Designing a Nanobody Against a Four-Helix Bundle Protein

A surface that mixes charged and nonpolar side chains poses a chemical problem: a binder must cover the nonpolar parts without leaving buried charges unpaired. Such a surface is found on this target, a four-helix bundle protein from Gemmatimonadota, whose sequence here may be a single domain. None of these binders has been made or assayed, and all structures and outcomes are computed.

Target: MLPPVAPYERLAAWRLSYRLVLGVYDATDDFPKHELYGLTSQARRAAFSVVANIAEGSAKRGGPEFRRYLDVALGSITELEVALLLARDRRYLTVESWTALERLRNHAGAVLWRLYQAISRHGHQKP

Starting nanobody: EVQLVESGGGVVQPGGSLRLSCVASRIDLEIRGAAWYRQTPGNQRDWLATILYYDIIAYADSVKGRFTVSRDNAKNTVYLQMNSLRPEDTALYYCRDARGRYWGQGTLVTVSS

The predicted pose of the binder on its target:
């Protein structure tokens, strides 16, 4: 018997964003120590905010409330874009590692946007 | 101390396939990730593919659909499966850890009729 999955685990936006946050935590492990409470923290916080808001929003009653949380998640996706760009330009990430993370971020953002639109059209969240 | 060793290069005809291997010692490629590059004489190394922790993968547009990166973490090994090879794929192929510190010595791939 397979273990049960949480409701948000059935959302593609959540699954892609969860892979993204894991990738960000791994990639920031070797950032300089002076960034621990700077760029490392900011990148990790932005990435975590995406998955947390999708999950929290999915637990709320009704589409308008879910949509509000998805809007925060969309903002966090963009915040992460800036953090990753800075990490690349500071040479904390190779261009190639940045490219892999950025493509995943963009994909997660696109799927998140589609989820946001779907909730807006129906006025109530459905998996 | 840290070593990355590529293998699997050789001579193939156009349209053929090869699988390259990169075996690491004294670093963990699952955690650090790996990237593949190639180089022709007189040119810079061109990036081909990257595989990061949690199978976060990207390809250069020039090889997307023809090349596939994968790994066997138990063997600390990353692979590059190259299909539909063309004469312009002839190059010295290198692996590098994805954090950018270590290079292998390279393995030669020649695609000719």
């Amino acid at each position: 018997m397979l273990p049960p999955v949480a409701p948000y685990e059935r959302l593609a936006a959540w699954r892609l964003s969860y892979r993204l946050v894991l990738g960000v935590y791994d990639a920031t492990d070797d950032f300089p120590k002076h960034e621990l409470y700077g760029l490392t923290s900011q990148a990790r916080r932005a990435a975590f905010s995406v998955v947390a808001n999708i999950a929290e929003g999915s637990a709320k009653r009704g589409g308008p409330e879910f949509r509000r949380y998805l809007d925060v998640a969309l903002g966090s996706i963009t915040e992460l874009e800036v953090a990753l760009l800075l990490a690349r330009d500071r040479r904390y990430l190779t261009v190639e590692s940045w490219t892999a993370l950025e493509r995943l971020r963009n994909h997660a953002g696109a799927v998140l946007w589609r989820l946001y639109q779907a909730i807006s059209r129906h006025g109530h969240q459905k998996p | 101390e840290v070593q990355l060793v590529e293998s699997g290069g050789g001579v193939v005809q156009p349209g053929g396939s090869l699988r390259l291997s990169c075996v690491a010692s004294r670093i963990d490629l699952e955690i650090r990730g790996a990237a593949w590059y190639r180089q022709t004489p007189g040119n810079q190394r061109d990036w081909l593919a990257t595989i990061l922790y949690y199978d976060i993968i990207a390809y250069a547009d020039s090889v997307k659909g023809r090349f596939t990166v994968s790994r066997d973490n138990a063997k600390n090994t990353v692979y590059l499966q190259m299909n539909s090879l063309r004469p312009e794929d002839t190059a010295l192929y290198y692996c590098r850890d994805a954090r950018g510190r270590y290079w292998g010595q390279g393995t030669l791939v020649t695609v000719s009729s």

Residues are numbered sequentially along each chain, not by an antibody scheme. Replacements are always in the binder. Each mutant is made from and compared with the current lead, initially the starting nanobody.

1. Binder A58, in CDR2, rests against target A100 and R103. What does A58Y do? Prediction: The modelled interaction gets much weaker, and no reliable binding pose emerges. The aromatic ring is probably too large for a position so close to the target helix.

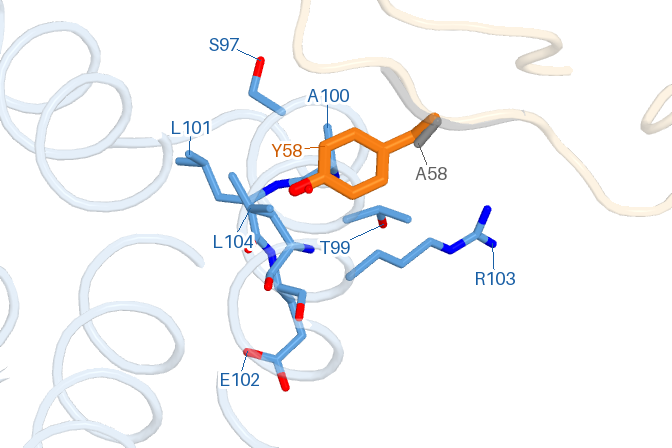
A58Y laid onto the earlier design's pose near target A100 and R103, with the old side chain gray, the new one orange and target residues blue. These views use one predicted model apiece and draw its polar contacts as dashes; the description keeps to bonds found in a majority of the models.

2. Binder T50, in CDR2, only grazes target E96 and A100. How does T50S fare? Prediction: It underperforms badly in silico, with no dependable pose. Serine keeps the hydroxyl but lacks the methyl group, which suggests that nonpolar bulk matters here despite the light contact.

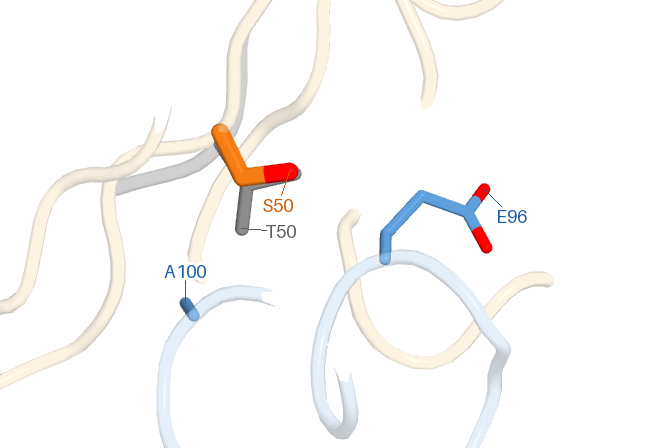
T50S beside target E96 and A100.

3. In CDR2, binder Y54 lies against target L22 and makes a backbone hydrogen bond to R19. In CDR3, binder G100 brushes target T94. What follows from Y54G with G100K? Prediction: The modelled interface deteriorates sharply, leaving the pose uncertain. Losing the ring could uncover L22, and lysine could crowd CDR3, but the two effects cannot be separated.

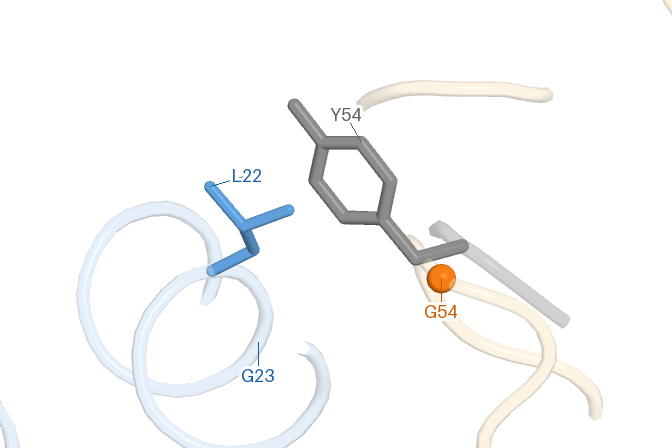
Y54G beside target L22 and G23.

4. Binder I56, in CDR2, covers target A100 and L104. Binder R99, in CDR3, forms salt bridges with target D26 and D30, lies against D30 and hydrogen-bonds to the D26 backbone. What happens with I56W and R99H? Prediction: The mutant is expected to be a far weaker binder, and it finds no convincing pose. Tryptophan may be too bulky, while histidine is short and mostly uncharged, a poor partner for aspartates. Either or both could be responsible.

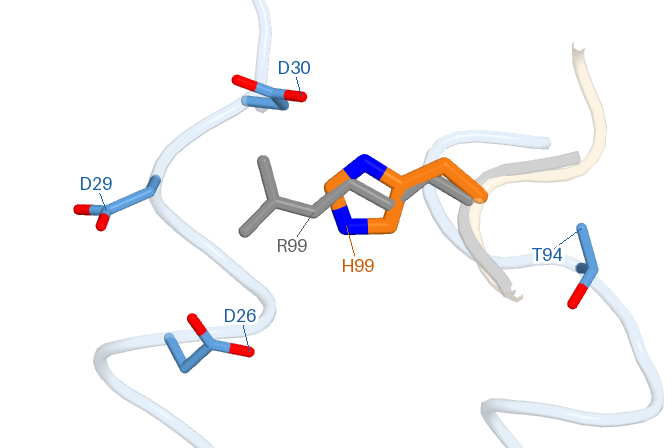
R99H laid onto the earlier design's pose near target D26 and D30.

5. Binder R99 pairs with target D26 and D30, whereas R101, also in CDR3, has no lasting target contact. What is the effect of R99K with R101K? Prediction: The modelled interaction gets stronger, and this mutant becomes the current lead. K99 keeps the D30 salt bridge and the hydrogen bond to the D26 backbone, while K101 makes no steady contact. The salt bridges from position 99 to D26 and from binder R32 to D30 disappear, so the contacts do not explain the gain, and neither replacement can take sole credit.

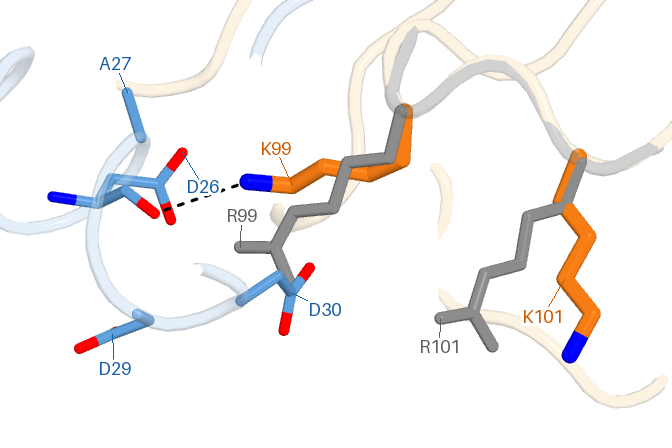
R99K and R101K, with target D26, A27, D29 and D30.

6. Binder T50 sits just within reach of target E96 and A100. How does T50I compare? Prediction: It outperforms the current lead in silico and is carried forward. I50 packs against target E96 and S97. Taken with the serine result, this suggests a gap that a larger aliphatic side chain fills, since even polar target residues offer carbon atoms to pack against.

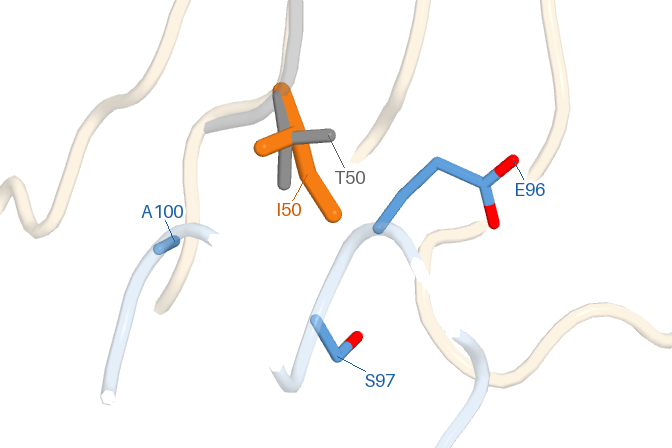
T50I beside target E96, S97 and A100.

7. Binder I56 contacts target A100 and L104, and binder G100 is at the edge of target T94. What comes of I56A with G100E? Prediction: The pair is predicted to be very harmful, and the model cannot settle on a pose. Alanine may leave the nonpolar patch uncovered, or glutamate may be repelled by this acid-rich site. Neither is tried alone.

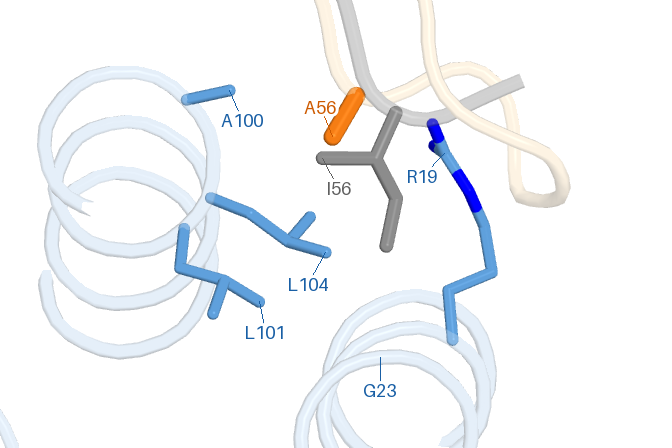
I56A with target A100, L101 and L104, alongside R19 and G23.

8. Binder A34, in CDR1, makes no sustained contact with the target. What does A34P do? Prediction: The modelled interface deteriorates greatly. P34 also stays clear of the target, and binder I56 even gains contact with target L101, so the contacts offer no explanation. Proline lacks a backbone NH and may disturb the strand that supports the binding loops.

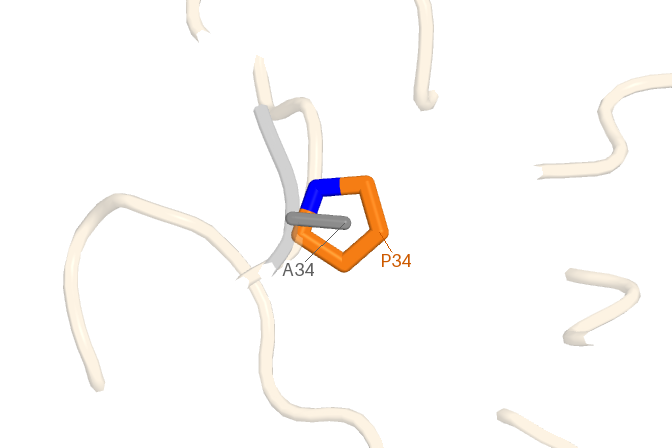
A34P, with no target residue close enough to be drawn.

9. Binder Y53, in CDR2, leans against target D26. How does Y53R fare? Prediction: This mutant is expected to be a stronger binder and takes over as the current lead. R53 forms a salt bridge with D26, plausibly a better match for a carboxylate than a neutral ring. Nearby contacts shift too: binder Y54 reaches D26, I56 reaches target L101, and L52 leaves target S97 and A100. The backbone hydrogen bond to target R103 passes from binder Y59 to I57.

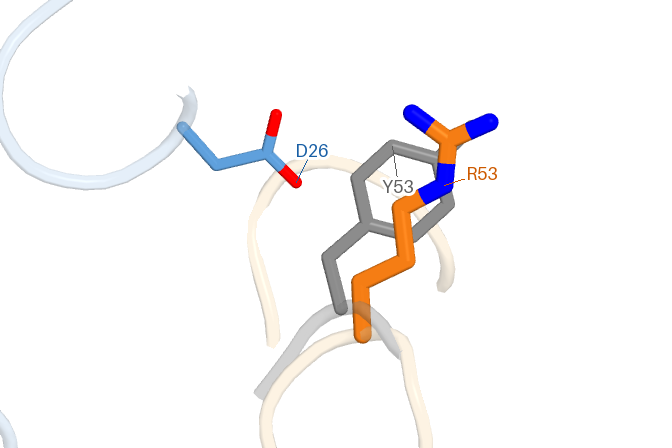
Y53R beside target D26.

10. Binder R32, in CDR1, now only skims target D30, and binder A58 rests on target T99 and A100. What happens with R32E and A58G? Prediction: Together they are predicted to be harmless but bring no clear gain, so neither is kept. E32 has no steady contact, and G58 just grazes target T99, A100 and R103. Binder L52 trades target L101 for S97, while binder I50 and A98 lose their contacts with S97. R32 seems dispensable by now, and position 58 appears to tolerate a smaller residue, although opposing effects could be cancelling.

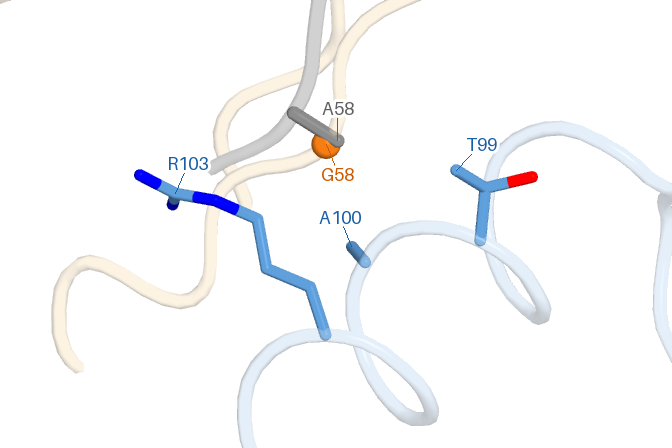
A58G beside target T99, A100 and R103.

11. Binder A58 lies against target T99 and A100. What is the effect of A58P? Prediction: The modelled interaction gets far weaker. P58 contacts target A100 and R103, binder L52 and I56 both leave target L101, and the backbone hydrogen bond to R103 returns from binder I57 to Y59. Proline's ring probably distorts a strand that must lie close to the helix.

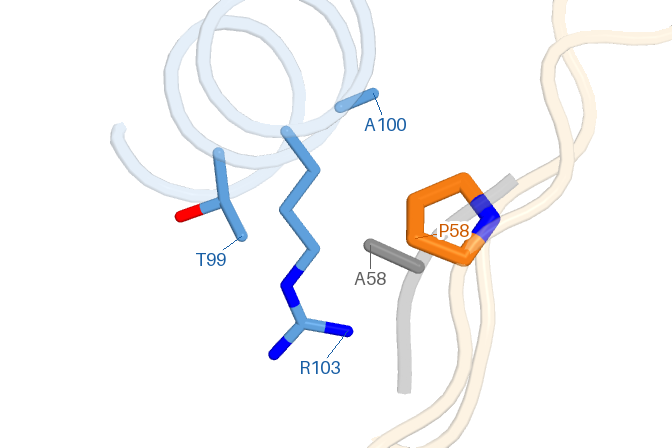
A58P beside target T99, A100 and R103.

12. Binder I50 packs against target E96 and S97. How does I50H compare? Prediction: It underperforms by a wide margin in silico. H50 keeps both contacts and adds a hydrogen bond to S97, but binder framework residue Y37 loses its hydrogen bond and packing with E96. The polar ring may disrupt that pairing, so a new hydrogen bond can cost more than it brings.

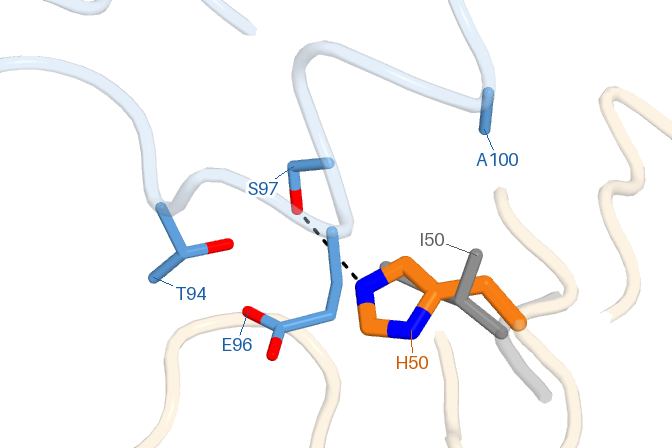
I50H with target T94, E96, S97 and A100.

13. Binder R53 forms a salt bridge with target D26, and binder I56 spans target A100, L101 and L104. What follows from R53L with I56V? Prediction: The mutant is expected to be a much weaker binder. L53 touches D26 but cannot pair with its charge, and V56 falls short of L101. Binder L52 also leaves L101, Y54 leaves D26, and the hydrogen bond to target R103 reverts to Y59. Lost charge pairing and thinner packing may both contribute.

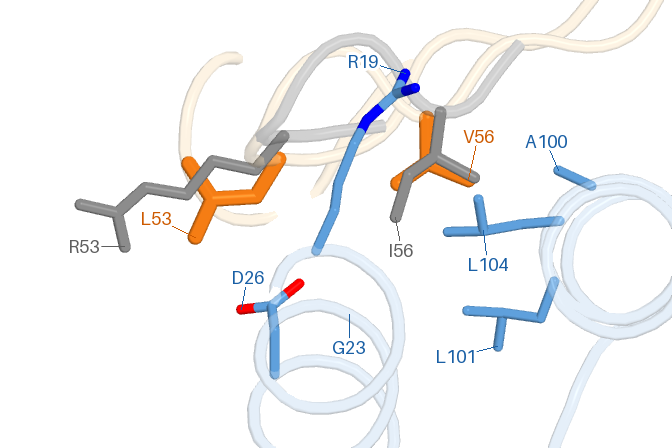
I56V and R53L, with target D26, A100, L101 and L104.

14. Binder I31, in CDR1, makes only glancing contact with target D26, while I56 covers target A100, L101 and L104. What do I31F and I56V do? Prediction: The modelled interface deteriorates. F31 lies against target D26 and D29, V56 again misses L101, and binder Y54 loses D26. The shorter valine is a suspect, but so is a nonpolar ring beside two carboxylates.

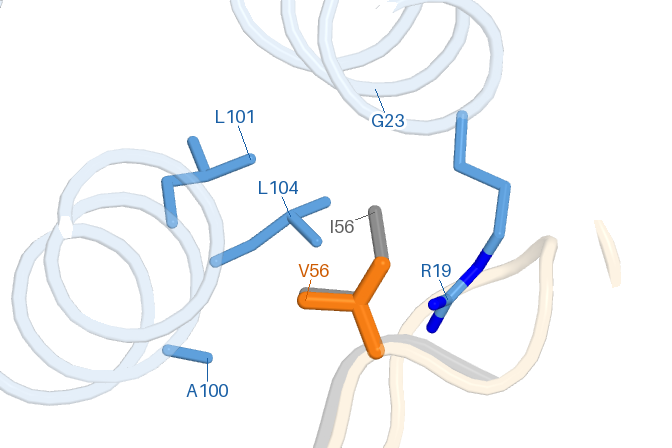
I56V near target A100, L101 and L104.

15. Binder Y54 stretches over target L22, G23 and D26 and makes a backbone hydrogen bond to R19. How does Y54V fare? Prediction: The replacement is predicted to be harmful. V54 keeps the hydrogen bond and packs against R19, but loses the other contacts. A broad ring probably suits the flat surface at G23, which has no side chain, and valine cannot cover it.

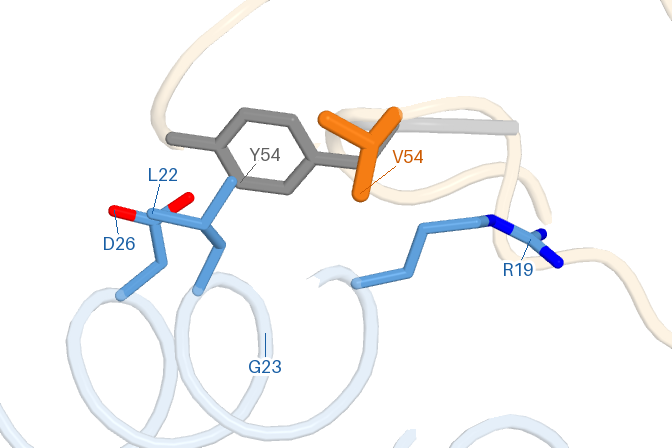
Y54V beside target R19, L22, G23 and D26.

16. Binder D55, in CDR2, makes a backbone hydrogen bond to target R19. What happens with D55N? Prediction: The modelled interaction is essentially unchanged, and the current lead stays. N55 makes the same bond, suggesting that the negative charge matters little here.

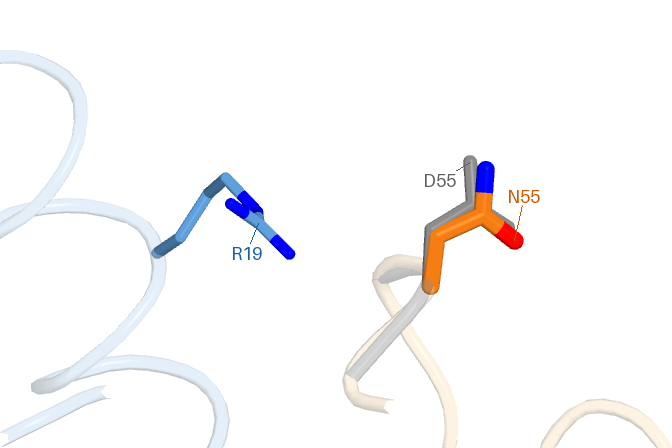
D55N beside target R19.

The best design carries T50I, Y53R, R99K and R101K. It far outperforms the starting nanobody in silico, and its interface is predicted with confidence.

Final nanobody: EVQLVESGGGVVQPGGSLRLSCVASRIDLEIRGAAWYRQTPGNQRDWLAIILRYDIIAYADSVKGRFTVSRDNAKNTVYLQMNSLRPEDTALYYCRDAKGKYWGQGTLVTVSS

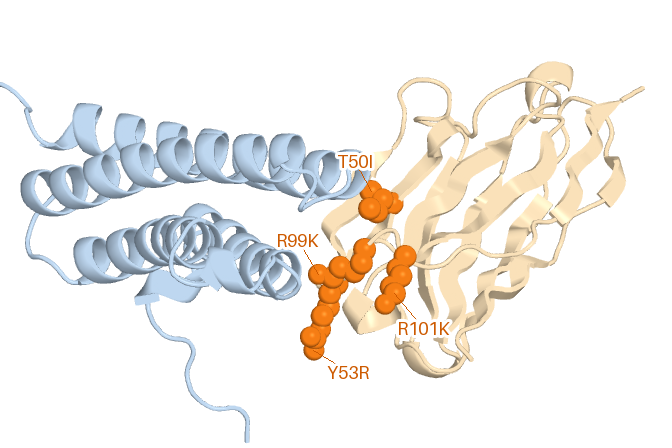
The final complex, with the target pale blue, the binder pale orange and side chains that differ from the start as orange spheres.

Against this target, the predictions favor positive charges facing the acidic patch, with binder R53 paired to target D26 and binder K99 to target D30. They favor an aliphatic residue at binder position 50, where isoleucine meets target E96 and S97 while framework Y37 and W47 keep hold of E96. Binder Y54 supplies a broad ring over target L22 and G23. Binder L52 and I56 cover the nonpolar patch of target A100, L101 and L104, although the preference for isoleucine at 56 rests only on paired replacements. Binder position 58 should stay small, and position 55 accepts aspartate or asparagine. Backbone hydrogen bonds to target R19, S97 and R103 complete the interface.

The predictions argue against proline at binder positions 34 and 58, tyrosine at 58, serine or histidine at 50, and shrinking the side chain at 54. Removing the positive charge at 53 or 99, or replacing G100 with a charged residue, also looks risky, though these changes appear only alongside others.